# Changes to a nanobody against a fluoroacetyl-CoA-specific thioesterase-like protein

The target is the fluoroacetyl-CoA-specific thioesterase-like domain-containing protein from Mycosphaerellales, and the binder is a nanobody.

Target sequence: MAGGQLKDGTTLTSHFKVLESDLASVVSPDPTDVHARVLATPRVIAFMEMVSARMLVPHLAPGQLSVGVKVDDMTHSAATQVGKEVSVTATFLRKEGKKFLFDVVAADGAGEIGKARHERAIVDEERLMSGARKRAAGGSKI

Starting nanobody: QVQLQESGGGLVQPGGSLRLSCAASGTIANIEVMGWYRQAPGKERELVASIFRDGDLMYAESVEGRFTISRDNVKNTLYLQMNSLKPEDTAMYYCRDNDYGSWGQGTQVTVSS

The structures and binding outcomes below all come from computation; none has been measured. Residues are numbered sequentially along each chain.

## Trial 1: R53K, D54E and G101K

The starting nanobody is the first working design. R53 and D54 sit in its second CDR loop, and G101 sits in the third. D54 forms a salt bridge with the target's R54, while R53 and G101 have no steady contact with the target. The trial changes all three: R53K, D54E and G101K.

Predicted binding verdict for the trio: improved. It becomes the working design. K101 now lies against L60, A61 and P62 of the target, and a likely reason for the gain is that a long side chain covers surface that glycine cannot reach. The gain comes despite losses, since E54 makes no steady contact and the binder's E46 gives up its salt bridge with the target's K7. The three changes are not separated.

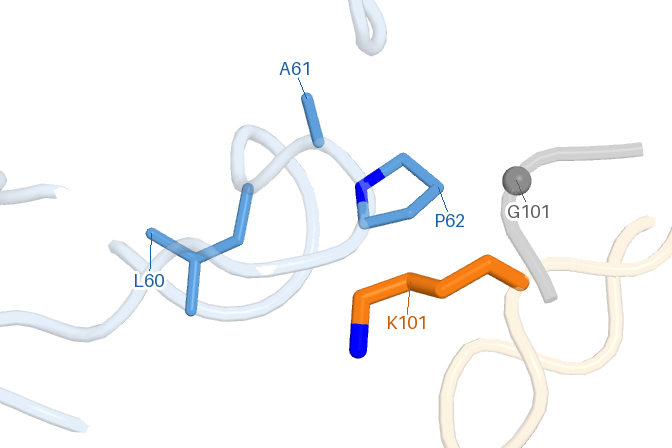
Close-up of G101K, with the old side chain in gray, the new one in orange and the target's L60, A61 and P62 in blue. The close-ups each come from a single predicted structure, whose polar contacts are dashed; the text counts only contacts that most of the models share.

## Trial 2: N30K, E32N and N98Y

N30 and E32 belong to the first CDR loop and touch nothing on the target steadily. N98, in the third loop, only grazes the target's V57 and P58. The changes are N30K, E32N and N98Y.

Honestly, the triple mutant looks like a large step backward in the predictions, and the working design stays. The model no longer places the binder with any confidence, so there are no new contacts to interpret. N30K and E32N together make the loop more positive, which may matter, but nothing here separates them from N98Y.

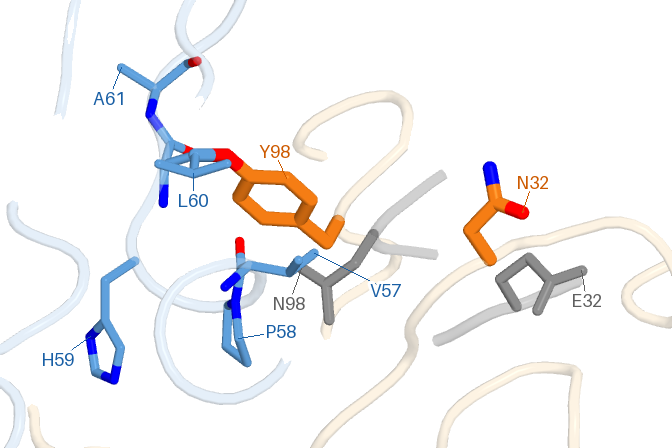
Close-up of N98Y and E32N, with the target's V57, P58, H59, L60 and A61.

## Trial 3: S50F and F52K

Both residues are in the second CDR loop. S50 lightly brushes the target's P58, while F52 packs against L12 and R54. The trial makes S50F and F52K together.

Shown here is a binder carrying both changes, which is predicted to fall far short of the working design, so it is dropped. No reliable pose remains. A plausible reason is that F52K replaces an aromatic ring with a positive charge close to the target's own positive R54, though the bulk added by S50F could contribute just as well.

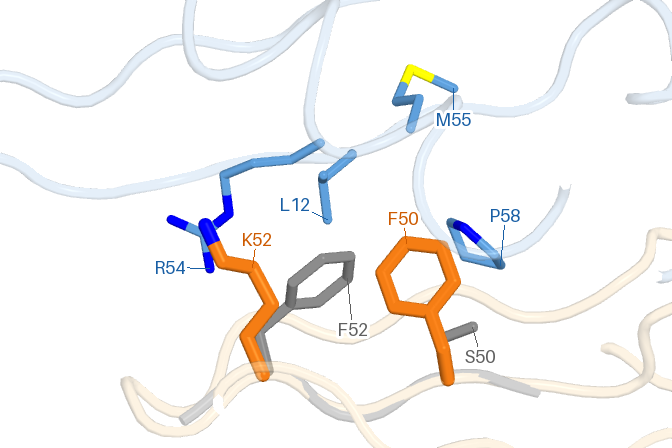
Close-up of F52K and S50F, the variant laid onto the earlier design's pose, with the target's L12, R54, M55 and P58.

## Trial 4: L57A, N98D and K101G

L57, at the end of the second CDR loop, makes slight contact with the target's L12. N98 still grazes V57 and P58, and K101 packs against L60, A61 and P62. The changes are L57A, N98D and K101G, the last restoring the starting residue.

What this combination produces, where the target is concerned, is much weaker predicted binding, and the working design is kept. The placement becomes uncertain. The starting design held a confident pose with G101, so K101G alone is an unlikely cause. N98D may hurt by setting a negative charge beside nonpolar V57 and P58, but L57A is not ruled out.

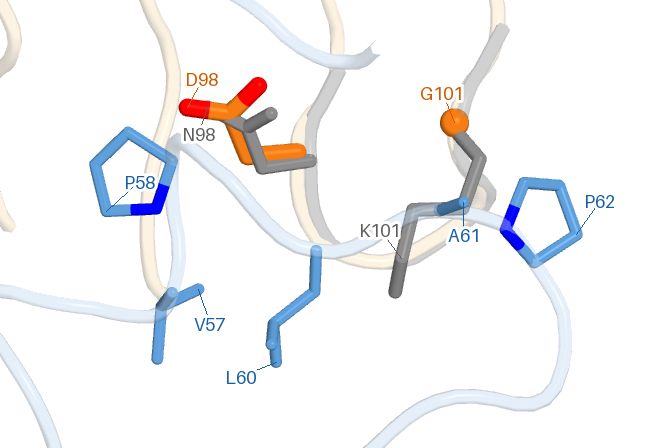
Close-up of K101G and N98D, the variant laid onto the earlier design's pose, with the target's V57, P58, L60, A61 and P62.

## Trial 5: N30K and N98Y

This trial repeats two changes from trial 2 and leaves E32 alone. N30 has no steady target contact, and N98 sits lightly by V57 and P58. The changes are N30K and N98Y.

What the pair does to binding, by prediction, is weaken it severely, and the working design is unchanged. Once more the model finds no trustworthy pose. E32N is therefore not needed for a collapse of this kind. The contacts do not say whether K30 or Y98 is responsible.

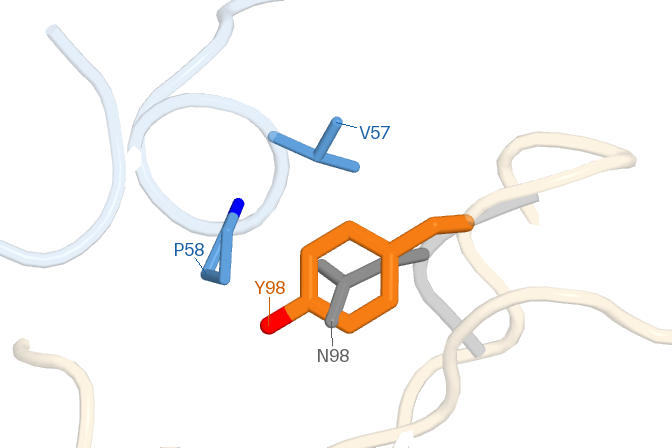
Close-up of N98Y, with the target's V57 and P58.

## Trial 6: D56L, N98F and K101I

D56, in the second CDR loop, hydrogen-bonds to the target's S14 and forms a salt bridge with its R54. N98 grazes V57 and P58, and K101 packs on L60, A61 and P62. The changes are D56L, N98F and K101I.

Predicted binding verdict for this set: steady, about level with the working design, which is retained. L56 packs on the target's T10 and L12, F98 packs on V57 and P58, and I101 loses its contacts. The pose shifts, and the binder's E32 picks up a salt bridge with the target's R54. The likely explanation is a trade, with new nonpolar packing and the E32 pairing offsetting what D56 and K101 gave up.

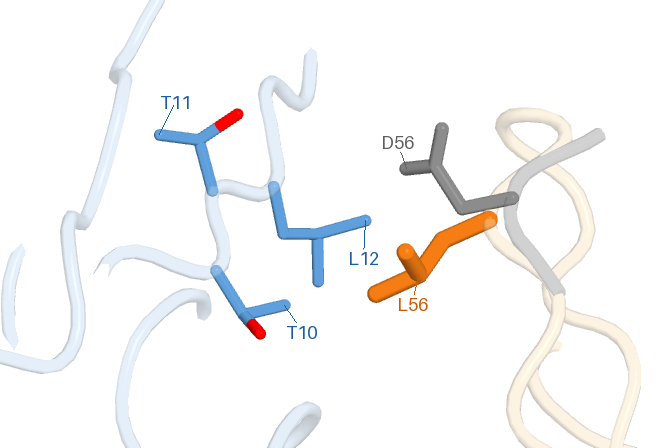
Close-up of D56L, the old binder laid onto the new pose, with the target's T10, T11 and L12.

## Trial 7: I31F and N98Y

I31, in the first CDR loop, has no steady contact with the target, and N98 has only its light touch on V57 and P58. The changes are I31F and N98Y.

Honestly, the double mutant looks like a large step backward in the modelling, and the working design stands. Confidence in the pose is lost. N98Y has now appeared in three such failures with different partners, which makes it a suspect. Since F98 was tolerated in trial 6, ring size alone is a poor explanation; tyrosine's added hydroxyl, a polar group near nonpolar surface, may be the problem.

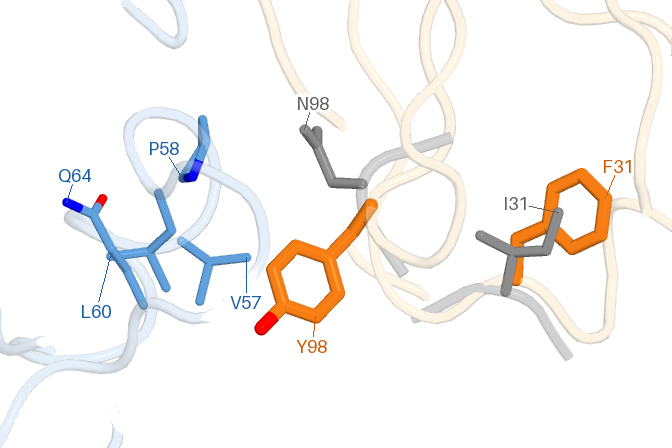
Close-up of N98Y and I31F, the variant laid onto the earlier design's pose, with the target's V57, P58, L60 and Q64.

## Trial 8: D56M, Y59F and R96K

D56 holds its hydrogen bond to the target's S14 and its salt bridge with R54. Y59, just past the second CDR loop's centre, grazes T10, and R96 in the third loop hydrogen-bonds to the backbone of L60. The changes are D56M, Y59F and R96K.

Shown here is a binder with all three, which is predicted to underperform the working design, so it is not carried forward. M56 packs on the target's T10 and L12, much as L56 did, but F59 and K96 make no steady contact and the binder settles in a different pose. The lost polar contacts of D56 and R96 are a likely reason, with no way to divide the blame.

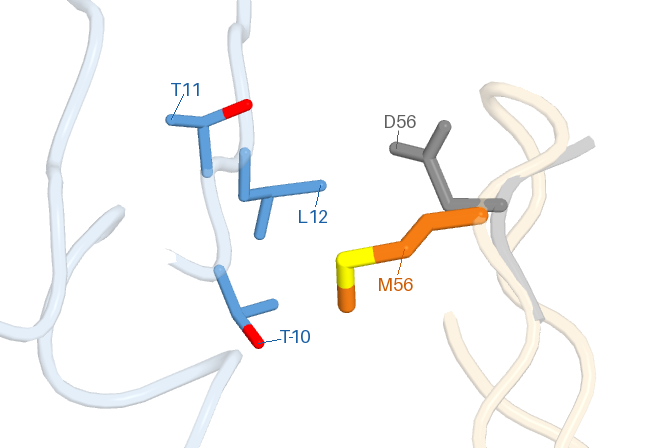
Close-up of D56M, the old binder laid onto the new pose, with the target's T10, T11 and L12.

## Trial 9: I31F and L57T

I31 has no steady contact with the target, and L57 makes only a slight one with L12. The changes are I31F and L57T.

What this pair produces, where the target is concerned, is far tighter predicted binding, and it becomes the working design. Neither F31 nor T57 contacts the target steadily, so any benefit must be indirect. The pose shifts: the binder's E32 gains packing and a salt bridge with the target's R54, and E46 packs on G3, while Y37 leaves G3 and F52 leaves R54. The new charge pairing at E32 probably helps, but the contacts do not show how the two changes bring it about, or which matters more.

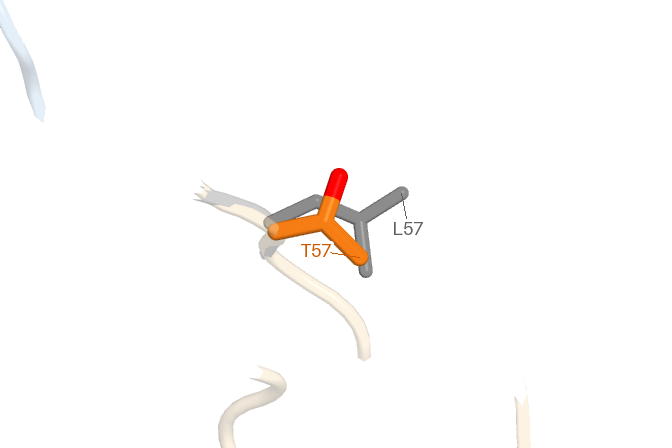
Close-up of L57T, the old binder laid onto the new pose, with no target residue close enough to be drawn.

## Trial 10: F52S, E54H and Y59D

In the new pose, F52 packs on the target's L12, M55 and P58. E54 packs on S14 and H15 and hydrogen-bonds to both the side chain and the backbone of H15. Y59 skims K7. The changes are F52S, E54H and Y59D.

What the three do to predicted binding is weaken it drastically, and the working design stays. No dependable pose survives. F52S probably costs a good deal, since a small polar serine cannot fill the nonpolar space of a phenylalanine, but E54H disturbs a well-connected residue at the same time.

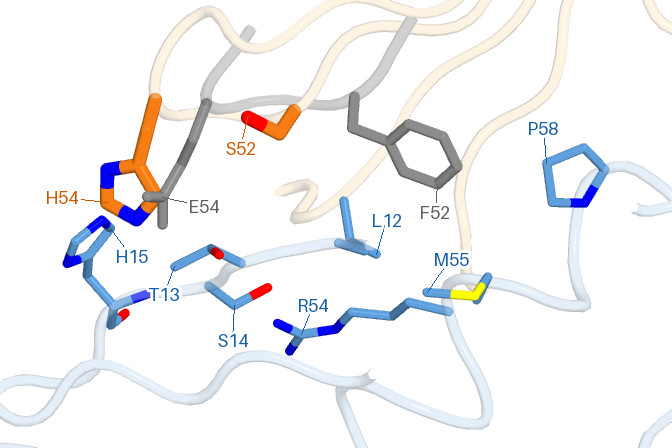
Close-up of E54H and F52S, with the target's L12, T13, S14, H15, R54, M55 and P58.

## Trial 11: E32W, F52T and E54S

E32 packs on the target's R54 and forms a salt bridge with it. F52 covers L12, M55 and P58, and E54 holds S14 and H15. The changes are E32W, F52T and E54S.

Predicted binding verdict for the trio: worsened, and by a wide margin, so the working design remains. The model cannot place this binder reliably. The changes remove both acids and the aromatic ring, so lost charge and lost nonpolar bulk are both reasonable explanations, and the trial cannot rank them.

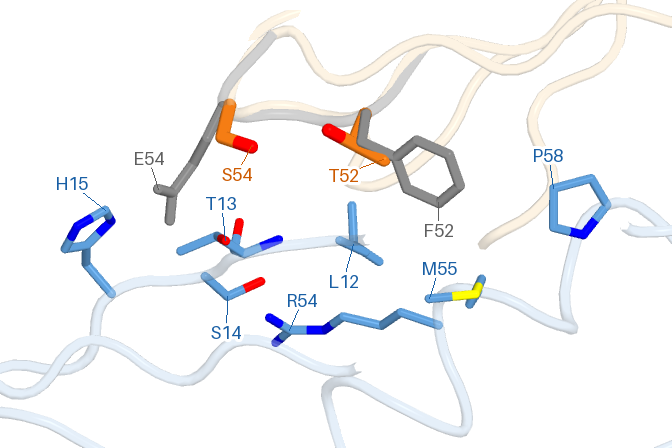
Close-up of E54S and F52T, the variant laid onto the earlier design's pose, with the target's L12, T13, S14, H15, R54, M55 and P58.

## Trial 12: E32Y and F52R

The same E32 and F52 contacts are at stake, this time with E54 left in place. The changes are E32Y and F52R.

Honestly, the double mutant looks like a major step backward by prediction, and it is set aside. The pose is again uncertain. The likely reason is charge: E32Y removes the negative partner of the target's R54, while F52R adds a positive group near that same arginine.

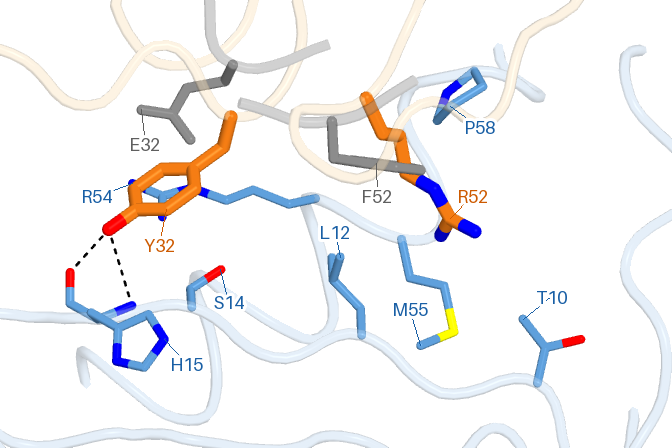
Close-up of F52R and E32Y, with the target's T10, L12, S14, H15, R54, M55 and P58.

## Trial 13: V33F, D56V and N98R

V33, in the first CDR loop, packs on the target's V57, and so does N98. D56 now packs on L12 and hydrogen-bonds to the backbone of T13. The changes are V33F, D56V and N98R.

Shown here is a binder carrying all three, which is predicted to do far worse than the working design, so it goes no further. F33 reaches both V57 and P58, and V56 keeps L12 but loses the hydrogen bond. R98 merely skims V57, L60, Q64 and L65. The pose shifts, and L47 leaves H59. Larger side chains at 33 and 98 may push the binder out of its preferred fit, though D56V clouds the picture.

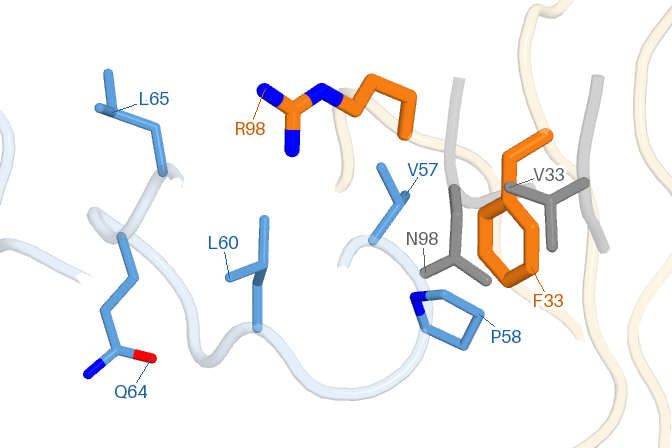
Close-up of N98R and V33F, with the target's V57, P58, L60, Q64 and L65.

## Trial 14: D56N and Y59F

D56 packs on the target's L12 and hydrogen-bonds to the backbone of T13, and Y59 has a faint contact with K7. The changes are D56N and Y59F, both modest in size.

What they produce, where the target is concerned, is much weaker predicted binding, and the working design holds. The placement loses its confidence. Asparagine is nearly the size of aspartate but uncharged, so the missing negative charge is one possible reason; the lost tyrosine hydroxyl is another.

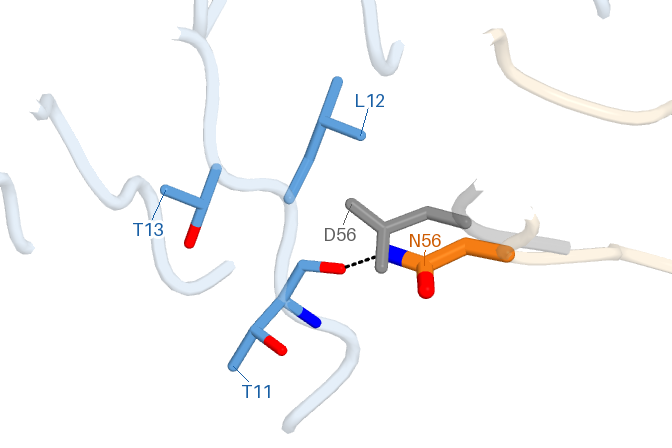
Close-up of D56N, with the target's T11, L12 and T13.

## Trial 15: E54D, D56W and Y59N

E54 is engaged with the target's S14 and H15, D56 with L12 and T13, and Y59 barely with K7. The changes are E54D, D56W and Y59N.

What the combination does to predicted binding is weaken it greatly, and nothing is carried forward. The model offers no reliable pose. The bulk of tryptophan at 56, where a small acid sat, is a reasonable suspect, but the other two changes leave this open.

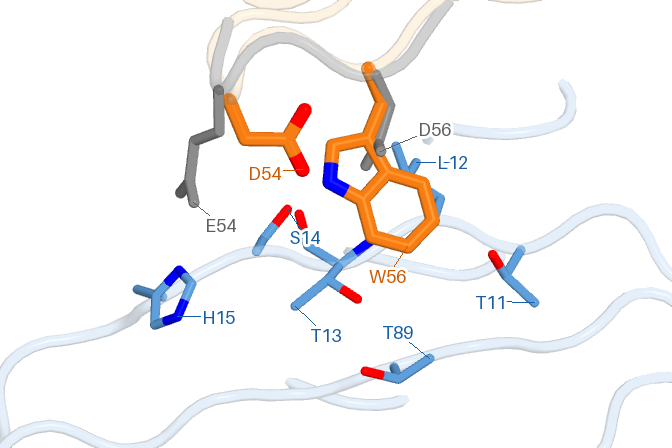
Close-up of E54D and D56W, the variant laid onto the earlier design's pose, with the target's T11, L12, T13, S14, H15 and T89.

## Trial 16: F31I, K53R and E54D

F31 and K53 have no steady contact with the target, while E54 packs on S14 and H15 and hydrogen-bonds to H15. The changes are F31I, K53R and E54D, of which F31I restores the starting residue.

Predicted binding verdict for the three: worsened, and the working design stays. D54 swaps the S14 and H15 contacts for a salt bridge with the target's R54, and in the shifted pose the binder's E32 loses its own hold on that arginine. Aspartate's shorter side chain probably reaches H15 less well. F31I may also contribute, in a way the contacts do not show.

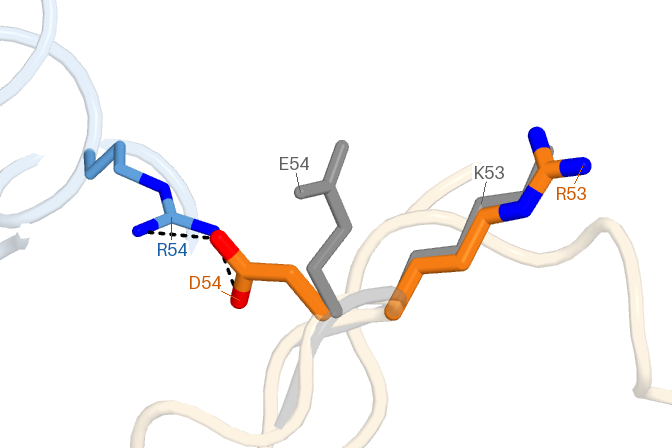
Close-up of E54D and K53R, the old binder laid onto the new pose, with the target's R54.

## Trial 17: V33G, F52Y and D56Q

V33 packs on the target's V57, F52 on L12, M55 and P58, and D56 on L12 with its hydrogen bond to the backbone of T13. The changes are V33G, F52Y and D56Q.

Honestly, the triple mutant looks like a large step backward in the predictions, and it is dropped. Q56 keeps both of D56's contacts. Y52 keeps L12 and gains a hydrogen bond to the backbone of R54, but no longer packs on M55 or P58. G33 touches nothing. The likely cost is lost nonpolar packing at 33 and 52, which also coincides with L47, S50 and M58 losing contacts.

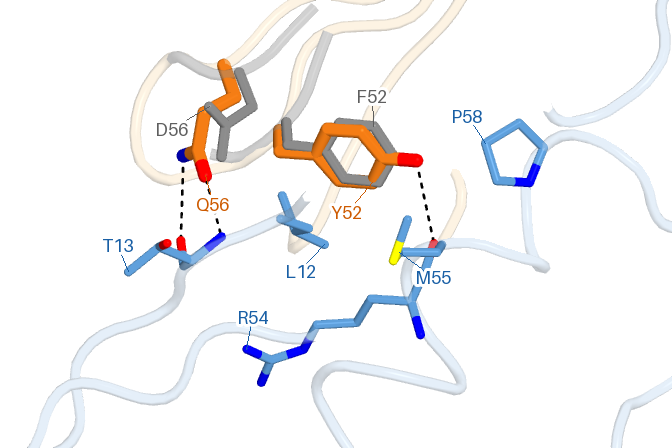
Close-up of F52Y and D56Q, with the target's L12, T13, R54, M55 and P58.

## Trial 18: F52E, D56L and Y59F

F52 and D56 hold the same contacts as before, and Y59 still only skims K7. The changes are F52E, D56L and Y59F.

Shown here is a binder carrying all three, which is predicted to fall far below the working design. Its pose is not dependable. F52E probably matters, because it places a negative charge against nonpolar L12, M55 and P58, but D56L also removes the hydrogen bond to T13.

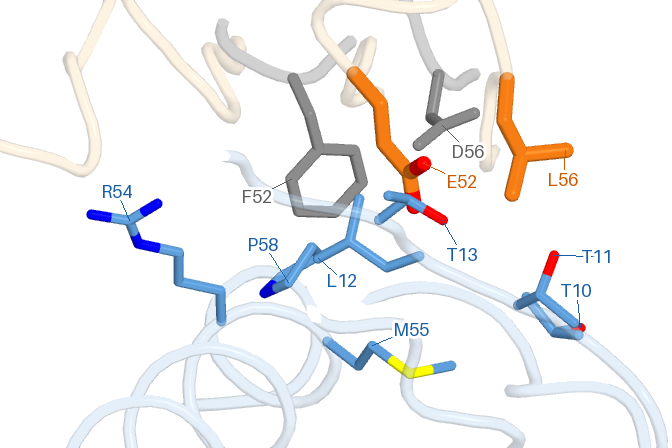
Close-up of F52E and D56L, with the target's T10, T11, L12, T13, R54, M55 and P58.

## The best design

The best design overall is the one from trial 9. It differs from the start by I31F, R53K, D54E, L57T and G101K, and is predicted to bind far better than the starting nanobody.

Final nanobody: QVQLQESGGGLVQPGGSLRLSCAASGTIANFEVMGWYRQAPGKERELVASIFKEGDTMYAESVEGRFTISRDNVKNTLYLQMNSLKPEDTAMYYCRDNDYKSWGQGTQVTVSS

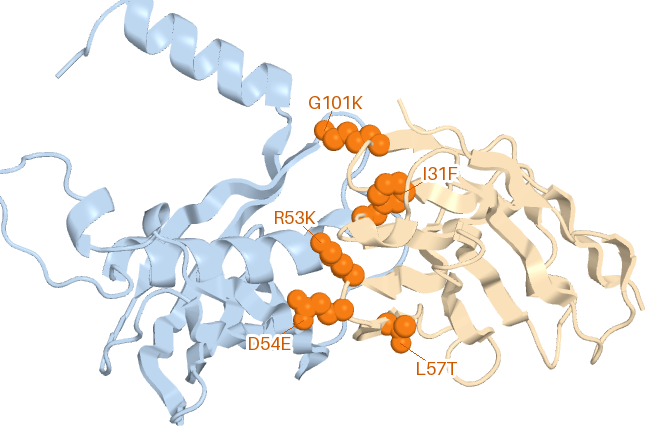
The whole final complex, with the target in pale blue, the binder in pale orange and the side chains that differ from the start as orange spheres.

## What this target wants from a binder

The predictions favor a nonpolar centre flanked by acids. At the centre, F52 covers the target's L12, M55 and P58, helped by M58, L47 and V33. Position 52 favors phenylalanine: lysine, serine, threonine, arginine, tyrosine and glutamate all appear in much weaker designs, though always with other changes. Position 33 seems to suit a mid-sized nonpolar side chain, as both glycine and phenylalanine sit in losing combinations.

Around that centre, E32 pairs with the target's R54, and E54 reaches S14 and H15. An acid looks right at both, and at 54 the longer glutamate is favored over aspartate, with some doubt because E54D was never tried alone. D56 joins L12 to the backbone of T13. No replacement there improved a design, although leucine was tolerated in one earlier combination and glutamine kept the contacts.

At 98, against V57, asparagine is the safe choice. Tyrosine, aspartate and arginine all accompany large losses, while phenylalanine came through once at no net cost. The things to avoid are charge or small polar groups at 52, and the loss of the acids at 32 and 54. Finally, I31F and L57T suggest that residues without steady target contact can still shift the pose, so they deserve testing too, ideally one at a time.